Student: What is the target, and where does the binder sit on it?

Tutor: It is an HPF/RaiA family ribosome-associated protein from Actinomycetota. The binder, a 123-residue nanobody, is modelled against a site made of strands and helices, where hydrophobic side chains lie among glutamates and arginines.

Student: The target sequence is: MAWTVTVRVGSRVERERFDDLALALEAIEARGRELERTGPRETVNLRVRRFDPAQQVVARIELSGPERFIANVNGGVDVRGDGAVEAFEGRVRRRVIEQRKGESAYAALRRALSPG

The starting nanobody is: EVQLVESGGGVVQPGGSLRLSCAASGFTFRLYTLYWYRQAAGIERELIASISIGGRIKYVDSVKGRFTISRDNSENTMYLQMNSLRAEDTGLYYCASSLRLSVTIENVNPDYWGQGTLVTVSS

Predicted complex (target, then binder):
């Protein structure tokens, strides 16, 4: 089965296909944690003193698949300007996946999308 | 500590072959897109081959058909098999890696670089 991961950072789009959901979720976590550390915190501010980077989604990593099914699984993580990460499921109407105590957003995503 | 260590460079006659290796440590190799770059004297470093975590491969036209990139995740090693070498292939060859998922050349800025291995193609 094929799963697609799409990473959006500003105007840049990265996409890769995976045959294994576990590998796709691992790649999402690796890329997401890198973006938590290196995502832009400061940009040319067109709105002086009104920009709040903590409120802005600066990167989105989406997962869809498996490729052969019409009713695909869709979910991902949003990385905010302060480095906070929030997991979601859905494509058009995204629902936040609530994190359990001590659970990362990536673990929450894995829990919501895994069959067990 | 992250390390990328190239080996296998040397002096070879035109038409000859070399196999470069890039041994990696200090990061989760199987989750990285890997690259070979080369730099001839007086020229900017250029990307020549890339291989994604999913195994997708891209080459620049000047090496396509002559060079083969591969990776072995169990040995944390990337390879470049270079055949039908030409004088213009002379240069310093670098391996590099990034967490980028795709092999596109758009806005590529590798996270880690090796020190390079010298390839000289001359009679």
């Amino acid at each position: 089965m094929a799963w697609t991961v799409t990473v959006r950072v500003g105007s840049r789009v990265e996409r890769e296909r995976f045959d294994d959901l576990a590998l796709a979720l691992e790649a999402i976590e690796a890329r997401g944690r890198e973006l938590e550390r290196t995502g832009p915190r400061e940009t040319v501010n067109l709105r002086v003193r009104r920009f709040d980077p903590a409120q802005q989604v600066v990167a989105r990593i989406e997962l869809s698949g498996p490729e052969r099914f019409i009713a695909n699984v869709n979910g991902g993580v949003d990385v905010r300007g302060d480095g906070a990460v929030e997991a979601f499921e859905g494509r058009v109407r995204r629902r936040v996946i609530e994190q359990r105590k001590g659970e990362s957003a990536y673990a929450a995503l894995r829990r919501a999308l895994s069959p067990g | 500590e992250v390390q990328l260590v190239e080996s296998g460079g040397g002096v070879v006659q035109p038409g000859g072959s070399l196999r470069l290796s890039c041994a990696a440590s200090g990061f989760t190799f199987r989750l990285y897109t890997l690259y070979w770059y080369r730099q001839a004297a007086g020229i900017e470093r250029e990307l020549i081959a890339s291989i994604s975590i999913g195994g997708r491969i891209k080459y620049v036209d000047s090496v396509k058909g002559r060079f083969t990139i591969s990776r072995d995740n169990s040995e944390n090693t990337m390879y470049l098999q270079m055949n039908s070498l030409r004088a213009e292939d002379t240069g310093l060859y670098y391996c590099a890696s990034s967490l980028r998922l795709s092999v596109t050349i758009e806005n590529v800025n590798p996270d880690y670089w090796g020190q390079g291995t010298l390839v000289t193609v001359s009679s």

How are its replacements judged?

Tutor: Each design is compared with the baseline, the best design so far. All structures and binding changes are computed, not measured in a lab. Numbering runs sequentially along each chain and follows no antibody scheme.

Student: Summarise what G54->S means for binding.

Tutor: Enhanced binding is predicted. In CDR2, glycine offers only a backbone hydrogen bond to target E16. Serine hydrogen-bonds to E16, rests against it and also bonds to the backbone of target R17. These added contacts may be what helps in this setting, and S54 joins the baseline.

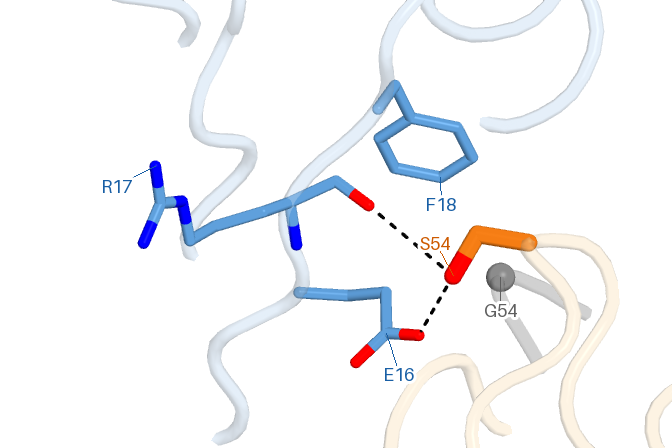
G54->S beside target E16, R17 and F18, with the old side chain gray, the new one orange and target residues blue. Throughout, dashed lines are the polar contacts of just the one model drawn; the text goes by what most predictions agree on, which may be fewer bonds.

Student: What does L31->K do to binding?

Tutor: It is predicted to weaken binding greatly. The CDR1 leucine lies against target E26 on a helix, whereas the lysine design has no reliable placement. Lysine might seem a natural partner for glutamate, but the nonpolar part of E26 may be what matters here.

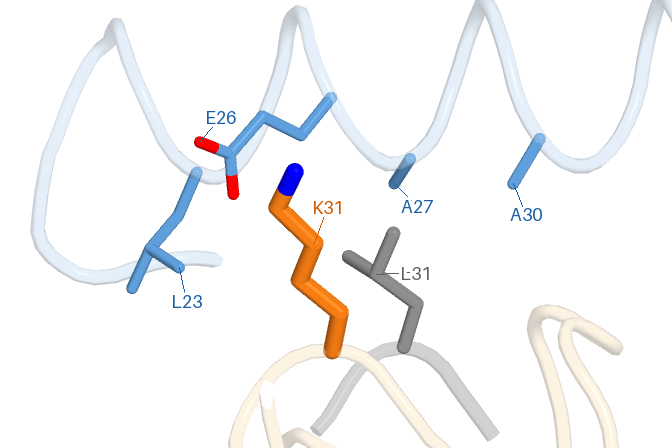
L31->K beside target L23, E26, A27 and A30.

Student: Is the L99->E design a stronger or weaker binder than the baseline?

Tutor: Weaker, by prediction. This CDR3 leucine touches target A30 and E34. Glutamate gains a salt bridge with target R37, but loses A30 and puts its negative charge beside E34. Binder R100 also stops packing against target E14. Repulsion and lost packing probably outweigh the new bridge.

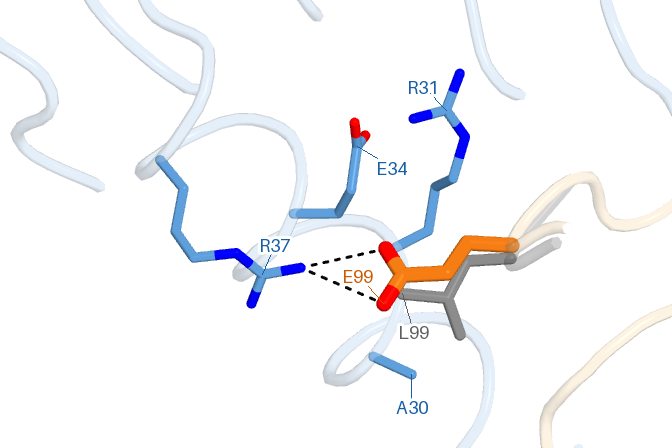
L99->E with target A30, R31, E34 and R37.

Student: Tell me whether S52->K is favourable or unfavourable.

Tutor: Strongly unfavourable for predicted binding. The small CDR2 serine hydrogen-bonds to target E16, and with lysine no dependable complex emerges. The charges are complementary, so the trouble may be a lack of room for the long side chain.

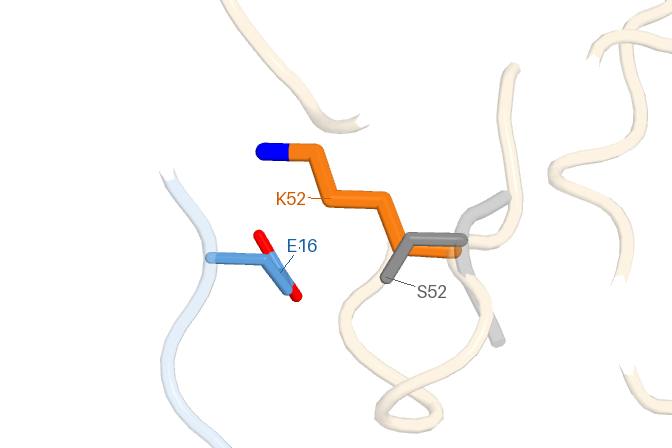
S52->K next to target E16.

Student: Were the binder to carry R100->P, how would it fare?

Tutor: It is expected to fare far worse than the baseline. In CDR3, arginine lies against target E14 and forms a salt bridge with it, despite the nearby positive charges of target R12 and R31. The proline design cannot be placed with confidence. Proline cannot make that bridge and may also distort the loop.

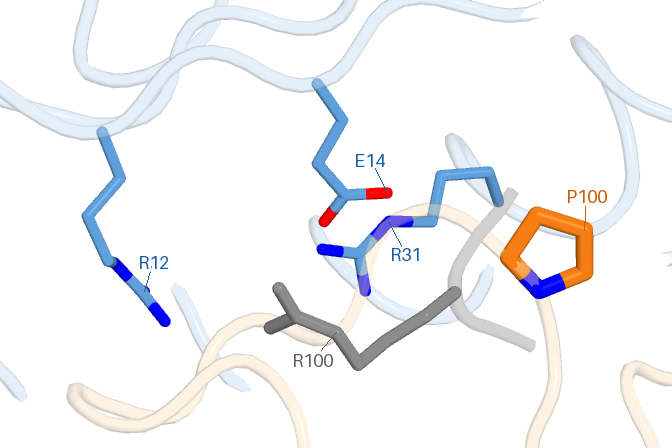
R100->P laid onto the earlier design's pose, with target R12, E14 and R31.

Student: Would L101->N count as an affinity-maturing change?

Tutor: No, it sharply erodes predicted affinity. This CDR3 leucine nestles against target V5 and V7 on the strands and makes a backbone hydrogen bond to target E14. Asparagine leaves the binding mode uncertain, plausibly because a polar amide is a poor partner for valines.

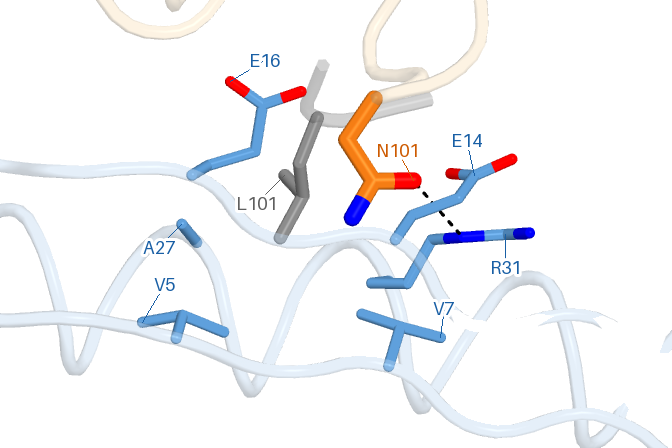
L101->N among target V5, V7, E14, E16, A27 and R31.

Student: Sum up the binding consequence of S54->K.

Tutor: Reduced binding is predicted. Lysine still touches target E16 from CDR2, but gives up serine's hydrogen bonds to E16 and the target R17 backbone. Binder S52 loses its bond to E16 too. New contacts from binder L31 to target A27 and from binder L99 to target R31 apparently do not compensate.

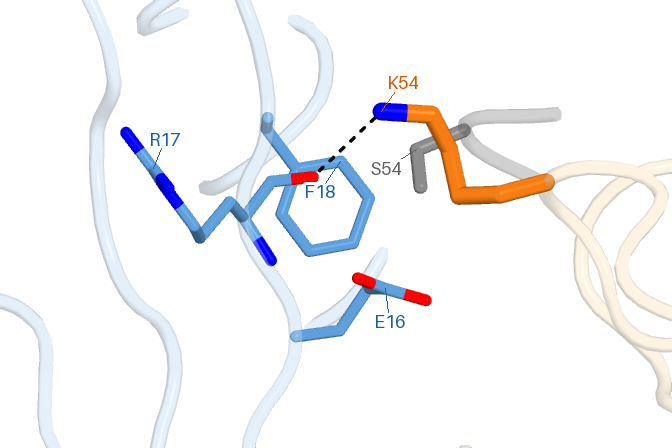
S54->K beside target E16, R17 and F18.

Student: How does L101->H affect binding?

Tutor: It weakens modelled binding severely. Leucine's fit against target V5 and V7 gives way to a complex too uncertain to interpret. Histidine's rigid, more polar ring probably suits that hydrophobic patch badly.

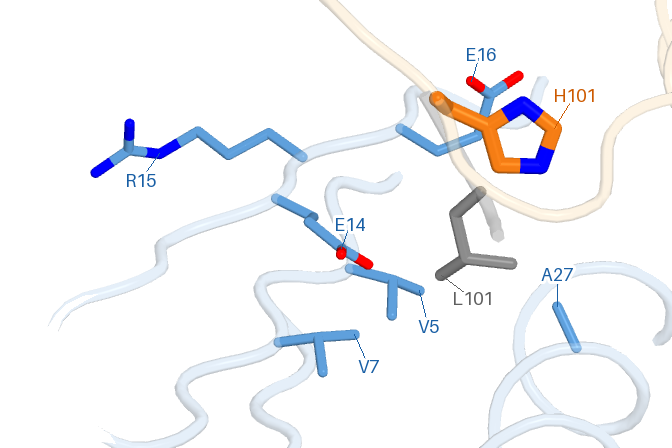
L101->H among target V5, V7, E14, R15, E16 and A27.

Student: Does D111->N make a stronger or weaker binder than the baseline?

Tutor: Stronger, in the prediction. The CDR3 aspartate holds a negative charge near target E34. Asparagine is similar in size but neutral, and its amide can donate a hydrogen bond, so a likely repulsion becomes a bond to E34. In CDR2, S54 adds a backbone hydrogen bond to target E16, and R56 bonds to the target R15 backbone while losing its packing against E16. The baseline now carries S54 and N111.

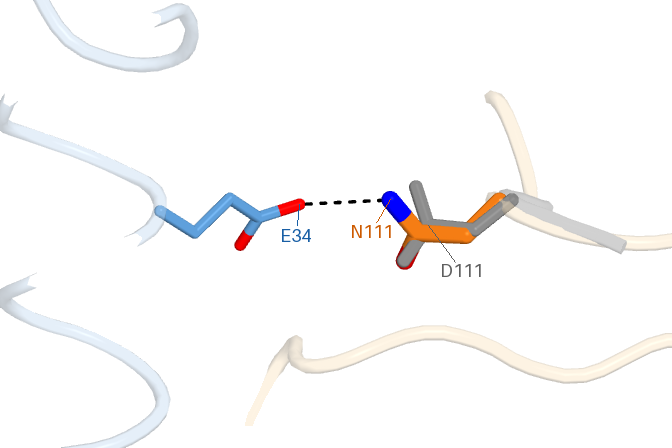
D111->N next to target E34.

Student: Is R30->V favourable or unfavourable for binding?

Tutor: Unfavourable, as computed. The CDR1 arginine forms a salt bridge with target E26, while the short, uncharged valine makes no lasting contact with the target. Binder L31 picks up target A27, but that seems too little to replace the bridge.

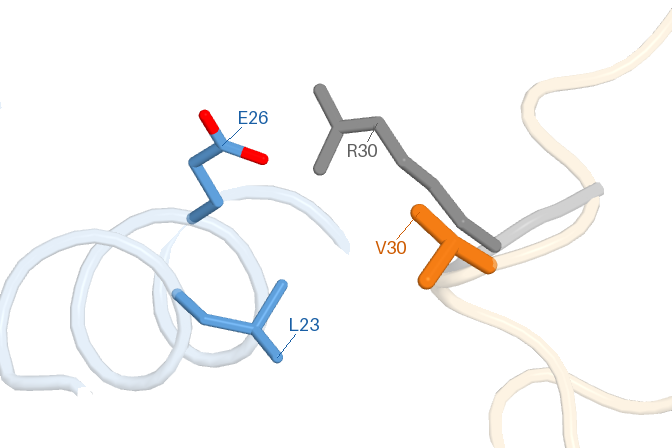
R30->V with target L23 and E26.

Student: With N111 in place, how would a binder carrying S54->K fare?

Tutor: It is expected to do worse than the baseline. Again lysine keeps only the packing against target E16, and the hydrogen bonds from position 54 disappear. So do those from binder S52 to E16 and from binder R56 to the target R15 backbone. This suggests that a long side chain here unsettles its CDR2 neighbours.

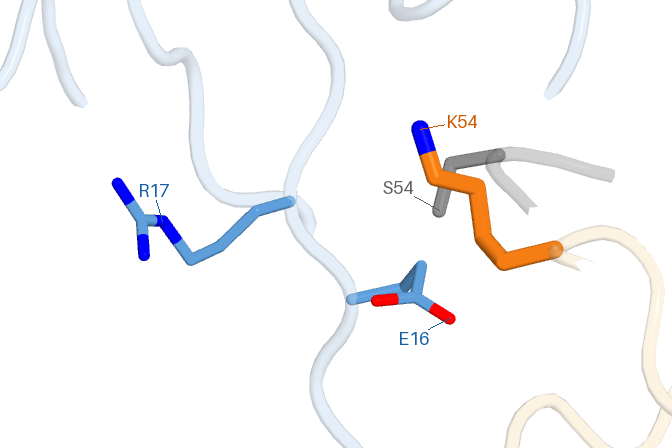
S54->K beside target E16 and R17.

Student: Would I53->V mature affinity?

Tutor: No, predicted affinity stays about flat. The CDR2 isoleucine contacts target F18, and valine contacts both F18 and target L23, although binder S54 and R56 lose their recently gained backbone hydrogen bonds. Either branched hydrophobic residue seems adequate, and the baseline keeps I53.

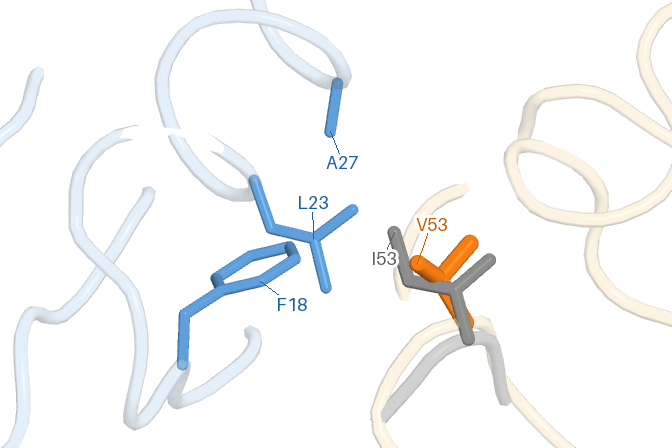
I53->V with target F18, L23 and A27.

Student: In brief, what is the binding consequence of L31->N?

Tutor: Greatly reduced binding is predicted. Leucine leans on target E26, but the asparagine design finds no convincing position on the target. Since lysine fares similarly, this CDR1 position appears to need nonpolar bulk.

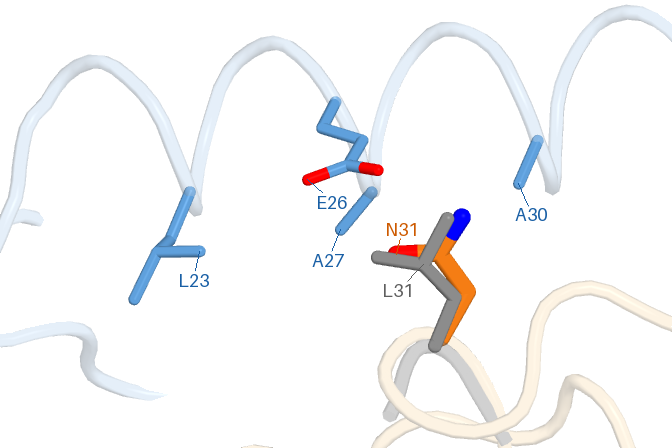
L31->N beside target L23, E26, A27 and A30.

Student: What does L101->N do to binding on the present baseline?

Tutor: It again weakens predicted binding drastically. No trustworthy arrangement replaces the one with leucine against target V5 and V7. The benefit of binder N111 apparently cannot cover the loss of that hydrophobic side chain.

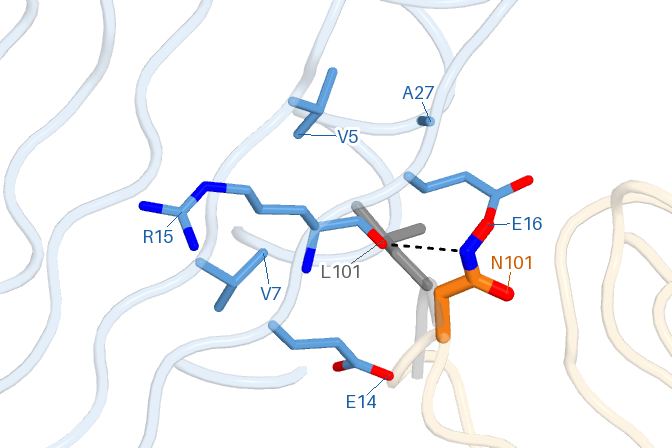
L101->N among target V5, V7, E14, R15, E16 and A27.

Student: Is the S54->G design stronger or weaker than the baseline?

Tutor: Neither, it is predicted to be about on par. Restoring glycine keeps the backbone hydrogen bond to target E16 and drops serine's other contacts with target E16 and R17. The contacts do not explain why this costs so little. Serine's earlier advantage may depend on the rest of the binder, which now has N111. The baseline retains S54.

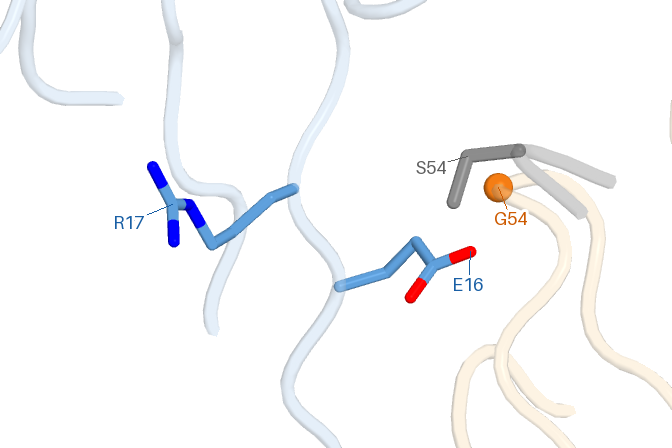
S54->G beside target E16 and R17.

Student: Say whether L101->K is favourable or unfavourable.

Tutor: Highly unfavourable, by prediction. The complex is too uncertain to assign contacts to lysine. Putting a charge where leucine meets target V5 and V7 is probably costly, in keeping with the other polar replacements at this CDR3 position.

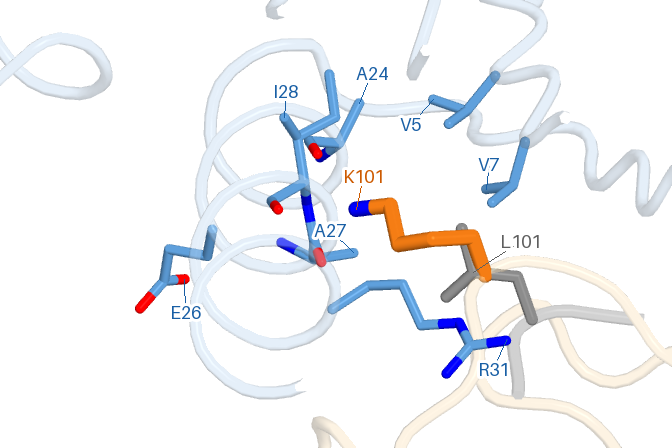
L101->K laid onto the earlier design's pose, with target V5, V7, A24, E26, A27, I28 and R31.

Student: If the binder carried R56->Y, how would it compare?

Tutor: It is expected to bind better than the baseline. The CDR2 arginine has a salt bridge with target E16 and a hydrogen bond to the target R15 backbone. Tyrosine trades these for packing against target E16 and R17. Meanwhile binder I53 gains a backbone hydrogen bond to E16, and binder L101 reaches target R31. A neutral ring may suit this stretch of mixed charge because it can lie along acidic and basic side chains alike. Y56 enters the baseline.

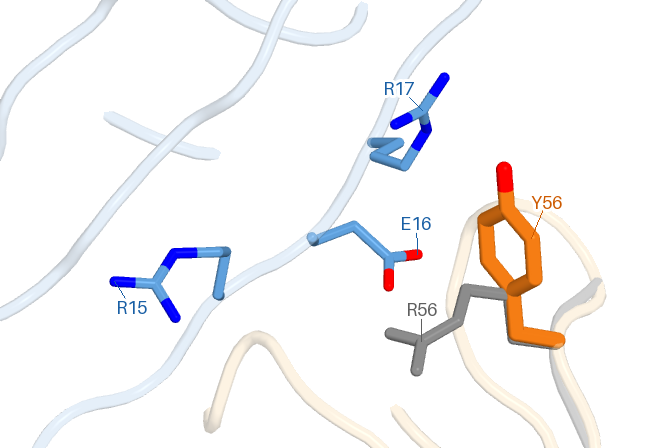
R56->Y with target R15, E16 and R17.

Student: With Y56 present, would R30->V be an affinity-maturing change?

Tutor: No, it erodes predicted affinity heavily. Valine cannot reproduce the CDR1 arginine's salt bridge with target E26, and this time the binder has no reliable placement at all. The contacts do not show why the penalty is larger than before.

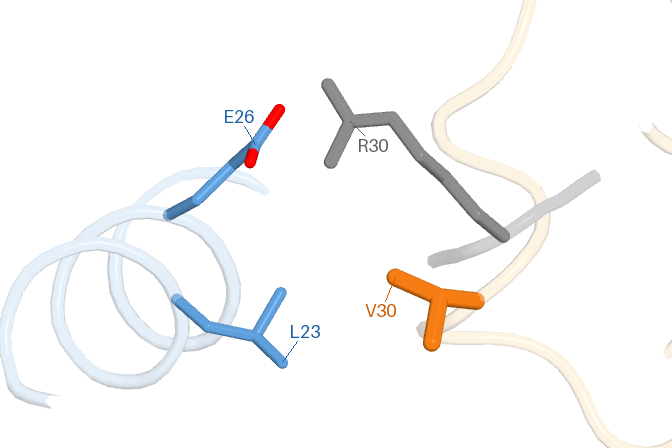
R30->V beside target L23 and E26.

Student: Which design is best overall?

Tutor: The one with G54->S + R56->Y + D111->N. It is predicted to bind far better than the starting nanobody, and its interface is modelled with confidence.

Its sequence is: EVQLVESGGGVVQPGGSLRLSCAASGFTFRLYTLYWYRQAAGIERELIASISISGYIKYVDSVKGRFTISRDNSENTMYLQMNSLRAEDTGLYYCASSLRLSVTIENVNPNYWGQGTLVTVSS

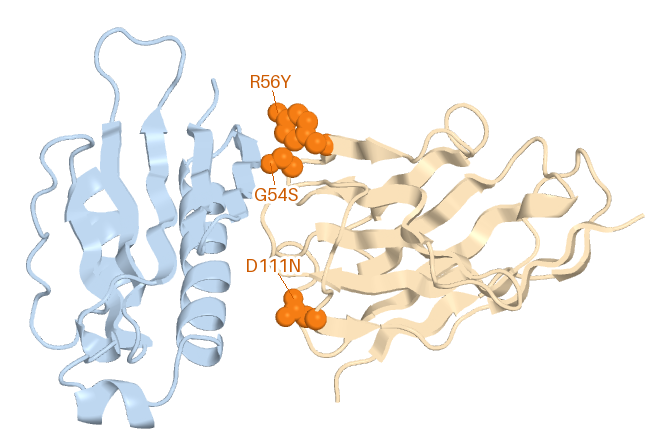
The whole final complex, with the target pale blue, the binder pale orange and the side chains that differ from the start as orange spheres.

Student: What does this target want from a binder?

Tutor: The predictions favour hydrophobic packing supported by well-placed polar contacts. Binder L101 covers target V5 and V7, L31 rests on target E26, and L99 meets target A30 and E34. Every polar or charged replacement tried at these leucines lowers predicted binding, most severely at 101 and 31. The predictions also favour keeping binder R30 and R100, which form salt bridges with target E26 and E14 respectively.

Along the target strand from E16 to F18, they favour a CDR2 with serine at 52, isoleucine or valine at 53, a small residue at 54 and tyrosine at 56. Serine at 54 does at least as well as glycine. Near target E34, they prefer a neutral hydrogen-bond donor, asparagine, at binder position 111.

On the binder, they argue against acidic residues at 99 or 111, proline at 100, and lysine at 31, 52, 54 or 101. A nearby target glutamate is not reason enough to add a positive charge, since the side chain apparently has to fit as well.